Student: The target is the putative nuclease HARBI1 from Clupeocephala, possibly just one domain of it: MAAALLVGMFDEEDEDIHRNIMAERLLRPHNYVLNFPDHILISFYRLPRHLILNLVEELRPALERPTRRHGALPVLVQVTNALRFFAKGDFQTEVASLSSVSQPCISRNLMEVTKAICNIAPNYIQFPRGEELLRIKEEFLRQSGMPGVIGLIDGSLFPIKAPSGPSEPAYVCRKGYHAINVQAIGDQNMVIRHLLAKWPGSIHDSFIFNTSDINAYLSEGRASGWLLGDSGYPLKPYLMTPVMNEQTEAERRYNVAHKRCRSRQERLYGIWKGRWRCHDKSGGYLQYSPERVVMFVKATAVLHNICRMANLPDPENIPAMVEDEEEGHDGMHDGAQTGRTARNNLIAHYFTR

The starting design is an 82-residue minibinder: MDLEDLKERFRKLMEMFDEAHKRLGNPDNERLFDKMFKYLILIYAFLNDPEDFEENHERIAEFFERFMDKMEEVLKELLERQ

This is the structural model for those sequences.
Amino acid sequence: MAAALLVGMFDEEDEDIHRNIMAERLLRPHNYVLNFPDHILISFYRLPRHLILNLVEELRPALERPTRRHGALPVLVQVTNALRFFAKGDFQTEVASLSSVSQPCISRNLMEVTKAICNIAPNYIQFPRGEELLRIKEEFLRQSGMPGVIGLIDGSLFPIKAPSGPSEPAYVCRKGYHAINVQAIGDQNMVIRHLLAKWPGSIHDSFIFNTSDINAYLSEGRASGWLLGDSGYPLKPYLMTPVMNEQTEAERRYNVAHKRCRSRQERLYGIWKGRWRCHDKSGGYLQYSPERVVMFVKATAVLHNICRMANLPDPENIPAMVEDEEEGHDGMHDGAQTGRTARNNLIAHYFTR
Amino acid sequence: MDLEDLKERFRKLMEMFDEAHKRLGNPDNERLFDKMFKYLILIYAFLNDPEDFEENHERIAEFFERFMDKMEEVLKELLERQ
């Protein structure tokens, strides 16, 4: 009711005047974020004031343009414009209508901020080591009954605009839309600890993992413990998958604990995409090229971790989970003998009773 | 209306917006609050640039006052429906 009233309050001429006024003023320094309460800032930008300001200062070296002519946007404006895009999947047309600046100019600024956030990713996305690994293993055990867990691995599909040219078929995922297949490793607090965003949506999770730097790192014995992956992942001494044909009660209890633990990874993707709705799977509206979506994925993963580390409440309207079908349809369940031996030993030691 | 009068009116409007958003800022009302927020940003930028206000208030202040009037009506309606 009130929405219909507001939509009809301003005629098109009034809105044109607003756009012109904003265009004339967008190029001036403004600190308009400072007057809004935190719950409004979280609703619109997903961050409270202090985190917005901290991000602005962290990105300032990359974004500030002191030697530019008068057309340079203040860093605060650049960052808040990008946050609004990440948060809402907001239409570039709507942003352009506010400023009368061309859509290509708005798009370039968004990509500059996105790149700046990607460049600070090493500060926020770090695979755990030493004492931190021990703490992670203890907490996963407490939460799920699964010992030795150092992370949860899964892939998730992120929609893209259909690329032109011969690579287009590679991006068609099993669900019939164009996507990239993003691999993330989450910890017990749903913090992203490793991220791999580059593979087309038709590429199976097992291939992505087998060719990844994290597989090489773990295969060298650099971390004590194992990831948990679904049946689409290769069974390895450092990557535990479900038993596909349970023969014993111990195996059944292992699978229950495995599933209980891994439910957090589904929730991680839900929170990530629910807070940063530029990735929303209703997303026929604002799809971008694979290259741009890869950058958006990395930038919003950093922002996801900023929110998790600050203990912000979960978003209220998490979209319906559009889970990929398990890759277990490919029959990659038995793995090499060393992986089977490791899993059997784990089951025998912890799940007999 | 001078700059300080407009700023005080904006402050009161922001208090109404804040209260309405606390009570009714759910996904069903998201589009409504997004639209009001866009206009609040425009008005805030104008009111917090004294040089801009001095140069342009006759050209644009009437429109901002009209938008504040309509936004106030909508916010009062929302708060009374509780």
């Amino acid at each position: 009711m009130a929405a219909a009233l507001l939509v009809g309050m301003f005629d098109e001429e009034d809105e044109d005047i607003h756009r012109n006024i904003m265009a004339e003023r967008l190029l001036r320094p403004h600190n308009y974020v400072l007057n809004f309460p935190d719950h409004i800032l979280i609703s619109f930008y997903r961050l409270p004031r202090h985190l917005i300001l901290n991000l602005v200062e962290e990105l300032r070296p990359a974004l500030e343009r002191p030697t530019r002519r008068h057309g340079a946007l203040p860093v605060l404006v650049q960052v808040t414009n990008a946050l609004r895009f990440f948060a809402k999947g907001d239409f570039q047309t709507e942003v352009a209508s506010l400023s009368s600046v061309s859509q290509p100019c708005i798009s370039r600024n968004l990509m500059e901020v996105t790149k700046a956030i990607c460049n600070i990713a090493p500060n926020y996305i770090q695979f755990p080591r030493g004492e931190e690994l021990l703490r992670i293993k203890e907490e996963f055990l407490r939460q799920s009954g699964m010992p030795g867990v150092i992370g949860l691995i899964d892939g998730s599909l992120f929609p893209i605009k259909a690329p032109s040219g011969p690579s287009e078929p590679a991006y068609v995922c099993r669900k019939g839309y164009h996507a990239i297949n993003v691999q993330a490793i989450g910890d017990q607090n749903m913090v992203i600890r490793h991220l791999l965003a580059k593979w087309p949506g038709s590429i199976h999770d097992s291939f992505i993992f087998n060719t990844s730097d994290i597989n090489a790192y773990l295969s060298e014995g650099r971390a004590s413990g194992w990831l948990l992956g679904d049946s689409g992942y290769p069974l390895k001494p450092y990557l535990m998958t479900p038993v596909m044909n349970e023969q014993t009660e111990a195996e059944r209890r292992y699978n229950v604990a495995h599933k209980r633990c891994r439910s957090r990874q589904e929730r991680l993707y839900g929170i990530w995409k629910g807070r940063w709705r530029c990735h929303d799977k209703s997303g026929g509206y604002l799809q971008y090229s694979p290259e741009r979506v890869v950058m958006f994925v990395k930038a919003t993963a950093v922002l996801h971790n900023i929110c998790r580390m600050a203990n912000l409440p979960d978003p209220e309207n998490i979209p319906a989970m559009v889970e990929d079908e398990e890759e277990g349809h490919d029959g990659m369940h038995d793995g090499a003998q060393t992986g089977r031996t490791a899993r059997n030993n784990l089951i025998a030691h912890y799940f007999t009773r | 209306m001078d700059l300080e009068d407009l700023k005080e009116r904006f402050r009161k409007l922001m208090e109404m917006f804040d209260e309405a958003h606390k009570r009714l800022g759910n996904p069903d009302n998201e589009r409504l609050f997004d639209k009001m927020f866009k206009y609040l940003i425009l008005i805030y930028a104008f009111l917090n640039d004294p040089e801009d206000f001095e140069e342009n208030h006759e050209r644009i202040a009437e429109f901002f006052e009209r938008f504040m009037d309509k936004m106030e009506e909508v916010l009062k309606e929302l708060l009374e429906r509780q």

How does it sit?

Tutor: All the structures and outcomes we discuss are model predictions, plausible but untested by experiment. The binder uses three helices. The first lies against the target's Phe36, His39 and Ile40. The second runs through the middle, with binder Phe37 among target Phe36, Ile40, Phe44 and Tyr45, and acidic side chains pairing with target Lys88. The third follows the target's Met9, Phe10, Asp14, Ile17 and Ile21.

Student: What does glycine in place of the binder's Leu42 do?

Tutor: It ranks better and becomes the incumbent, the design to beat. Leucine rests against target Met22, whereas glycine only grazes that residue and His18. Meanwhile, binder Leu32 and Met36 gain contact with target Leu5 and Met9. Glycine is usually unfavorable in a helix, so I infer that leucine fits awkwardly here and removing it lets the surfaces settle.

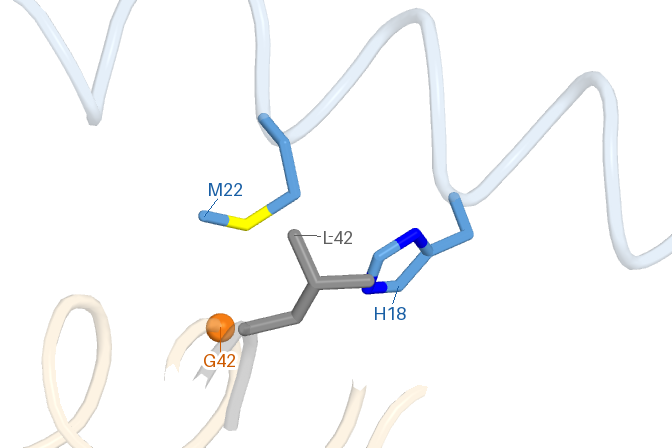
Glycine in place of Leu42 near target His18 and Met22, with the old side chain gray, the new one orange and target residues blue. Dashes in these pictures mark polar contacts in a single prediction; the text counts only contacts that most of the models share.

Student: Next come serine in place of Glu30, leucine in place of Asp52 and isoleucine in place of Val74.

Tutor: That candidate ranks worse, and the model cannot place it reliably. In the incumbent, Glu30 forms a salt bridge with target Lys88, Asp52 pairs with target Arg25 and Arg28, and Val74 brushes target Leu5 and Met9. Removing acids that face positive charges is a plausible cost, though no mutation is isolated.

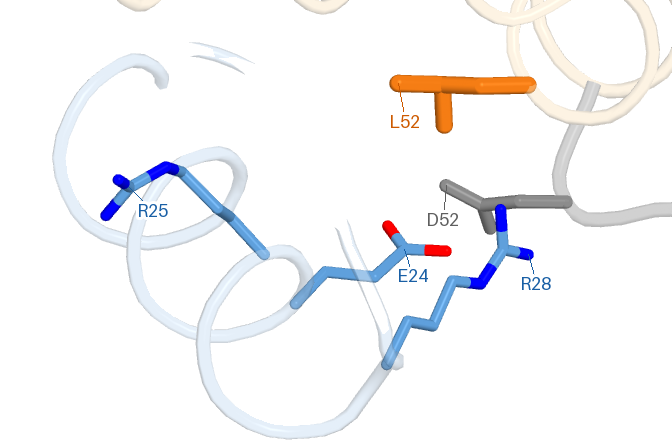
Leucine in place of Asp52, with target Glu24, Arg25 and Arg28.

Student: What about histidine in place of Phe33, valine in place of Phe37 and isoleucine in place of Tyr39?

Tutor: It ranks far worse, with no dependable bound position. Phe33 only skims target Phe44, but Phe37 fills the hydrophobic patch around it, and Tyr39 lies against target Phe10 and His18 while hydrogen bonding to Glu15. Short, branched side chains probably cannot replace those two rings, although the blame may be shared by all three mutations.

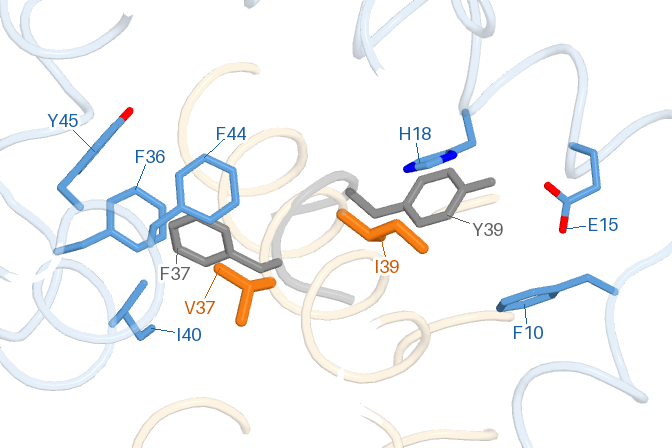
Valine in place of Phe37 and isoleucine in place of Tyr39, with target Phe10, Glu15, His18, Phe36, Ile40, Phe44 and Tyr45.

Student: And asparagine in place of Gly25, glutamate in place of Asp34 and leucine in place of Phe67?

Tutor: This one ranks better, and all three carry forward. Asn25, in a loop, adds a hydrogen bond to target Ser43. Glu34 keeps the aspartate's contact with target Phe44 and its salt bridges to Arg84 and Lys88. Leu67 retains target Asp14 but gives up Phe10 and His18. Elsewhere, binder Glu30 reaches target Arg277 and binder Phe53 meets target Ile21. The added polar contacts may help, but the credit belongs to the set.

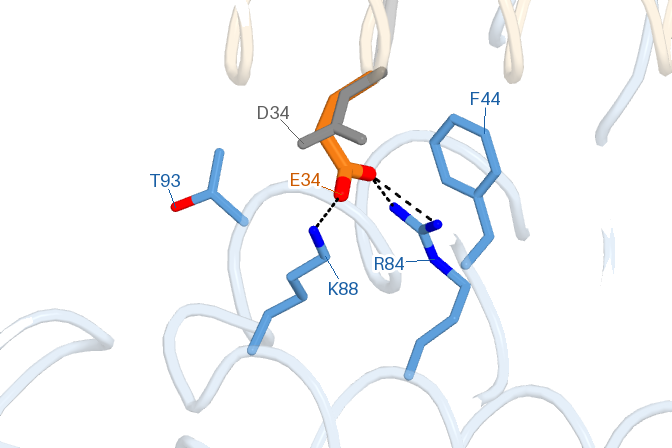
Glutamate in place of Asp34, with target Phe44, Arg84, Lys88 and Thr93.

Student: How does tyrosine in place of Asp49 fare?

Tutor: The ranking is about the same, so the incumbent stays. The loop aspartate has no lasting partner, while tyrosine lies against target His30 and Tyr32. Binder Asp52 also gains a hydrogen bond to that Tyr32, but binder Lys38 loses target Leu98. A new aromatic contact does not guarantee a better design.

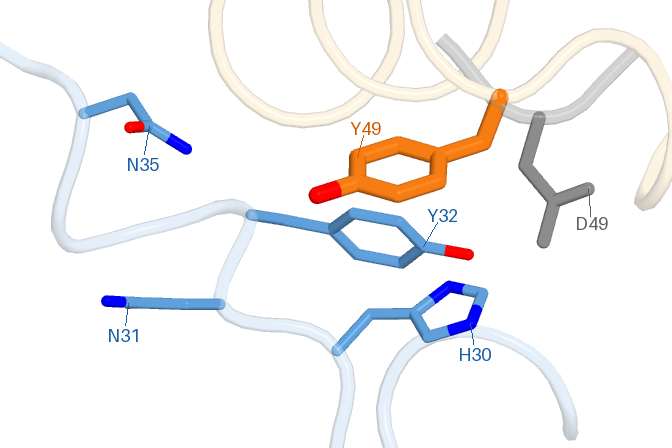
Tyrosine in place of Asp49, with target His30, Asn31, Tyr32 and Asn35.

Student: Suppose we put leucine back in place of Gly42?

Tutor: The result ranks worse. Leucine presses against target His18 and Leu27, but binder Asn25 loses its bond to target Ser43, and binder Phe53 leaves target Ile21. Both comparisons favor glycine, which suggests that accommodating leucine disturbs contacts elsewhere.

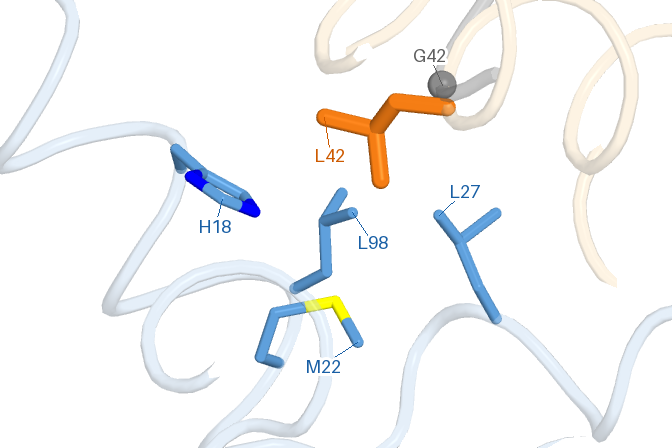
Leucine in place of Gly42, with target His18, Met22, Leu27 and Leu98.

Student: Then glutamine in place of Gly42, aspartate in place of Phe53 and glutamine in place of Phe64?

Tutor: They rank about level with the incumbent, which stays. Gln42 touches target Met22 and hydrogen bonds to His18. Asp53 gives up the ring's contacts with target Ile21 and Arg25, and Gln64 hardly reaches that isoleucine. Gains and losses may cancel. Position 42 apparently can hold a larger side chain, perhaps if it is flexible and polar.

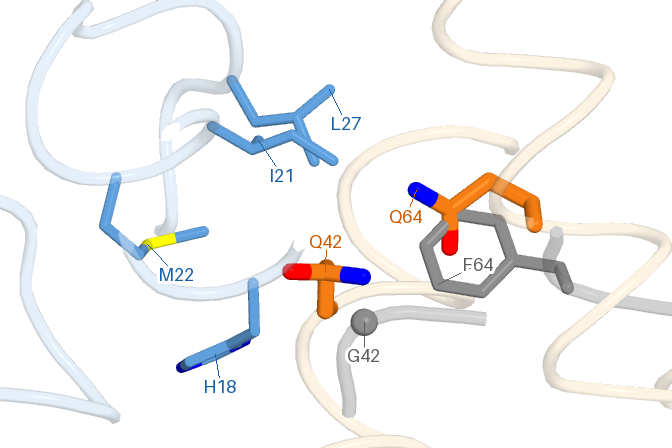
Glutamines in place of Gly42 and Phe64, with target His18, Ile21, Met22 and Leu27.

Student: What happens with leucine in place of Phe63, arginine in place of Lys70 and alanine in place of Val74?

Tutor: The candidate ranks worse. Leu63 keeps target Asp14 and Ile17 but loses His18 and Ile21. Arg70 gains contact with target Met9 and Phe10 and still pairs with Asp14, but drops lysine's salt bridge to Asp11. Ala74 keeps target Met9 and loses Leu5. Thinner packing along the third helix and the missing charge pair could each contribute.

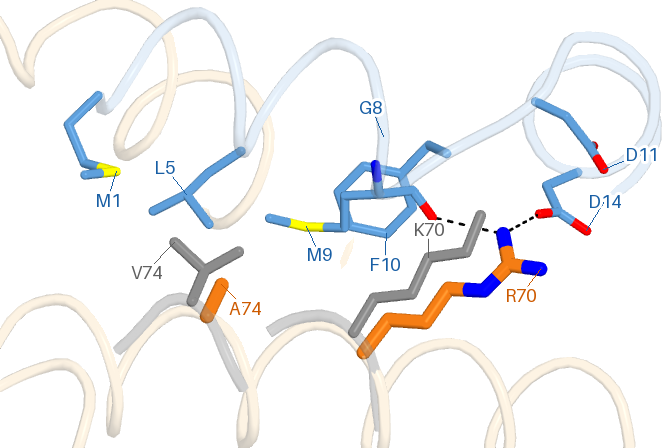
Arginine in place of Lys70 and alanine in place of Val74, with target Leu5, Gly8, Met9, Phe10, Asp11 and Asp14.

Student: And phenylalanine in place of Leu32, isoleucine in place of Phe37 and phenylalanine in place of Arg66?

Tutor: That ranks far worse, and its placement is uncertain. The incumbent's Leu32 nestles against target Leu6, Met9 and Phe10, where a ring might crowd, and its Arg66 pairs with target Asp14. Phe37 again gives way to a smaller side chain, strengthening the suspicion that its ring matters without proving it.

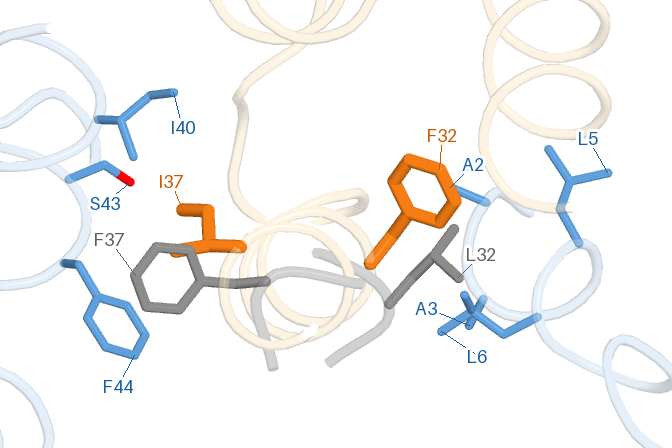
Isoleucine in place of Phe37 and phenylalanine in place of Leu32, with target Ala2, Ala3, Leu5, Leu6, Ile40, Ser43 and Phe44.

Student: What of tryptophan in place of Asp49, serine in place of Arg66 and tyrosine in place of Arg81?

Tutor: The ranking hardly moves, and none is kept. Trp49 lies against target His30 and Tyr32, hydrogen bonding to the histidine. Ser66 loses the salt bridge to target Asp14, and Tyr81 has less contact with target Met1 than arginine does. That bridge seems dispensable, unless tryptophan is compensating.

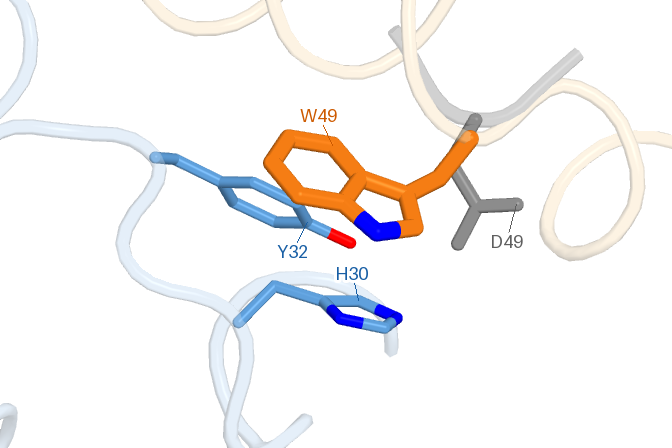
Tryptophan in place of Asp49, with target His30 and Tyr32.

Student: Does serine in place of Glu73 matter?

Tutor: It ranks about the same and is left behind. Glutamate skims target Leu5 and serine skims Met9, so the position looks peripheral. Binder Asp52 gains a salt bridge to target Arg25, while binder Asn25 loses its bond to target Ser43.

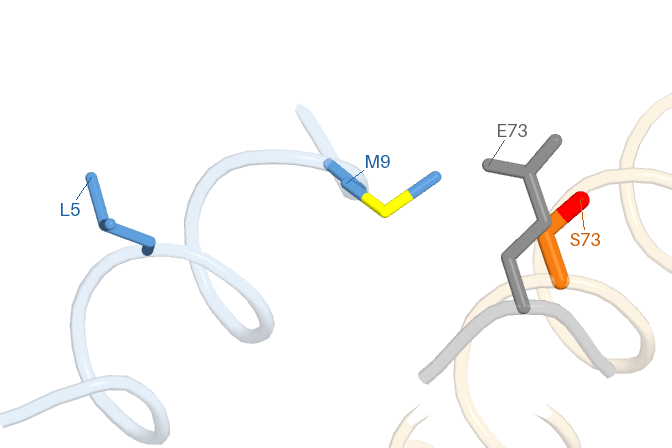
Serine in place of Glu73, with target Leu5 and Met9.

Student: How about lysine in place of Arg31?

Tutor: There is no real change in rank, so arginine stays. It leans on target Phe10, whereas lysine just brushes Val7. Binder Arg66 also loses its bridge to target Asp14, another sign that this pair is optional.

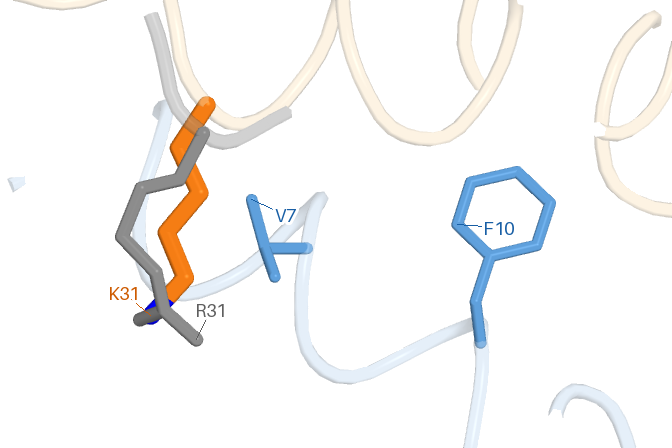
Lysine in place of Arg31, with target Val7 and Phe10.

Student: And isoleucine in place of Met36?

Tutor: It ranks alongside the incumbent without displacing it. Methionine grazes target Met9, while isoleucine sits against Phe10, and binder Asn25 and Glu30 lose their links to target Ser43 and Arg277. Either hydrophobic side chain seems acceptable.

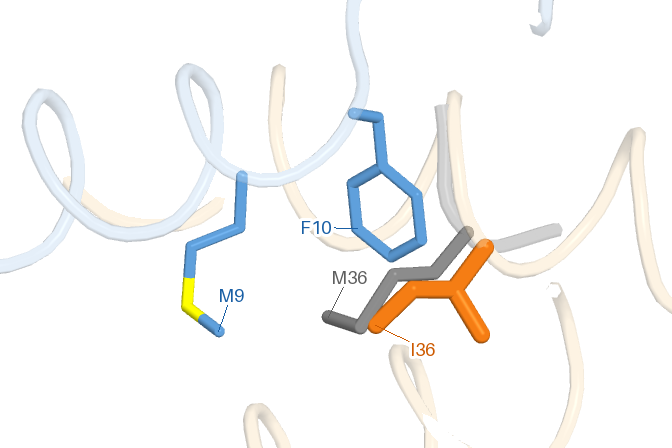
Isoleucine in place of Met36, with target Met9 and Phe10.

Student: Next are leucine in place of His21, threonine in place of Asn26 and tyrosine in place of Asp49.

Tutor: Together they rank better and give a new incumbent. His21 touches target Ile40 and hydrogen bonds to Ser43. Leucine gives up that bond but contacts both residues and Phe44, extending the hydrophobic patch. Position 26 has no stable partner before or after, and Tyr49 again meets target His30 and Tyr32. Since tyrosine alone makes little difference, Leu21 is a plausible contributor, but Thr26 or the combination could matter too.

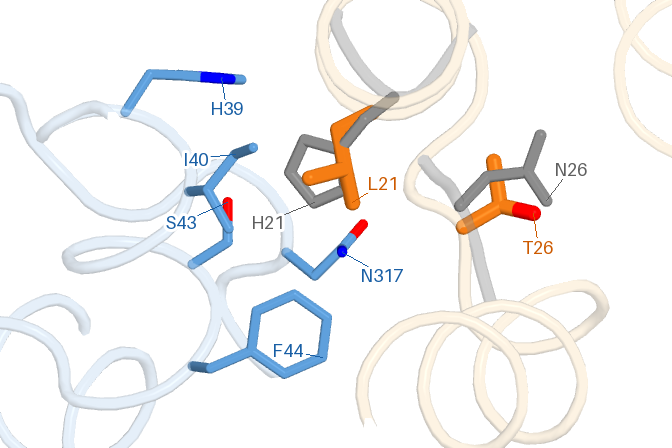
Leucine in place of His21 and threonine in place of Asn26, with target His39, Ile40, Ser43, Phe44 and Asn317.

Student: What about leucine in place of Phe17, proline in place of Phe33 and isoleucine in place of Glu77?

Tutor: Those rank far worse. Phe17 covers target Ile40 and Phe44, while leucine scarcely reaches Ile40. Positions 33 and 77 keep their contacts with target Phe44 and Leu6, respectively. Besides the lost packing, proline may distort the second helix, since it cannot donate a backbone hydrogen bond.

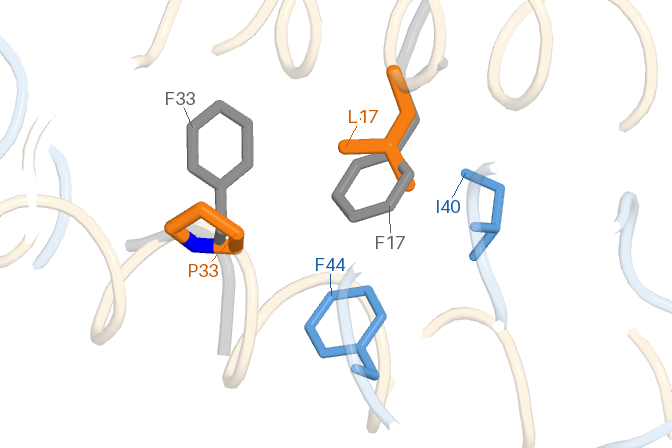
Leucine in place of Phe17 and proline in place of Phe33, with target Ile40 and Phe44.

Student: And arginine in place of Lys22?

Tutor: The two rank about equally, so lysine remains. Both long, positive side chains rest against target His39, and seem to serve the same purpose.

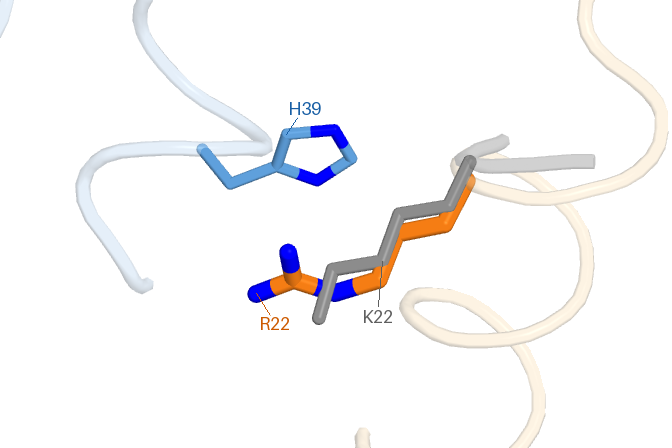
Arginine in place of Lys22, with target His39.

Student: What follows from threonine in place of Pro27, glycine in place of Met36 and asparagine in place of Tyr44?

Tutor: The candidate ranks far worse. Thr27 loses proline's faint contact with target Asn317. Gly36 nearly abandons target Phe10, which methionine contacts in this incumbent, and may loosen the helix. Asn44 keeps a hydrogen bond to target Asn35 and adds one to the backbone of Tyr32, but loses the ring's packing against both. The polar contacts apparently cannot offset the combined losses.

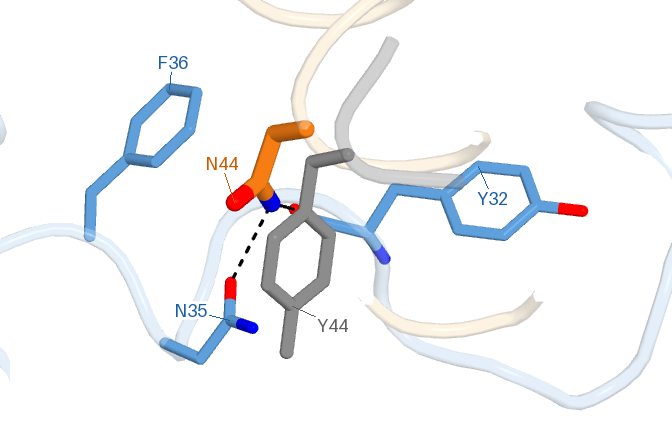
Asparagine in place of Tyr44, with target Tyr32, Asn35 and Phe36.

Student: Which design comes out best overall?

Tutor: The one carrying Leu21, Asn25, Thr26, Glu34, Gly42, Tyr49 and Leu67. It ranks far better than the start, and its interface is predicted with confidence: MDLEDLKERFRKLMEMFDEALKRLNTPDNERLFEKMFKYLIGIYAFLNYPEDFEENHERIAEFFERLMDKMEEVLKELLERQ

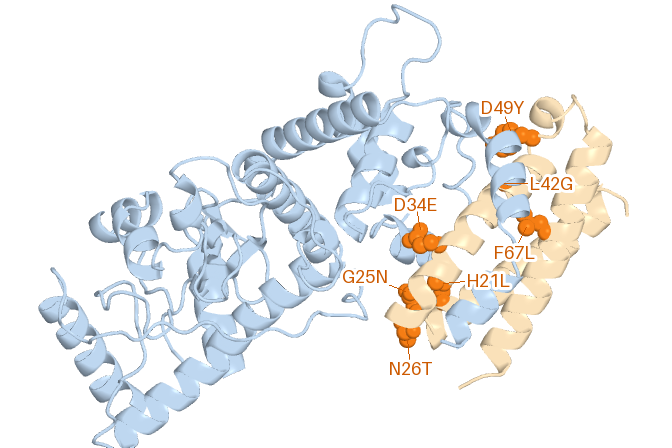
The final complex, with the target pale blue, the binder pale orange and side chains that differ from the start as orange spheres.

Student: So what does this target want from a binder?

Tutor: The predictions favor hydrophobic cover for the target's Phe36, Ile40, Phe44 and Tyr45, supplied by rings at binder positions 17 and 37 with leucine at 21. Binder Tyr44 and Tyr39 combine packing with hydrogen bonds, near target Asn35 and Glu15 respectively. Binder Leu32, Met36, Phe63 and Val74 cover the target's stretch from Leu6 to Ile21.

Around this, the favored designs match charges: acids at binder positions 30 and 34 face the target's Lys88 and Arg84 region, binder Asp52 faces target Arg28, and binder Lys70 faces target Asp11 and Asp14. Binder positions 22, 31, 49 and 73 tolerate the replacements tried.

The predictions argue against leucine at binder position 42, where glycine does better. They also discourage shrinking the central rings, removing those acids, or putting proline at 33 or glycine at 36, though these warnings rest on mutations made in groups.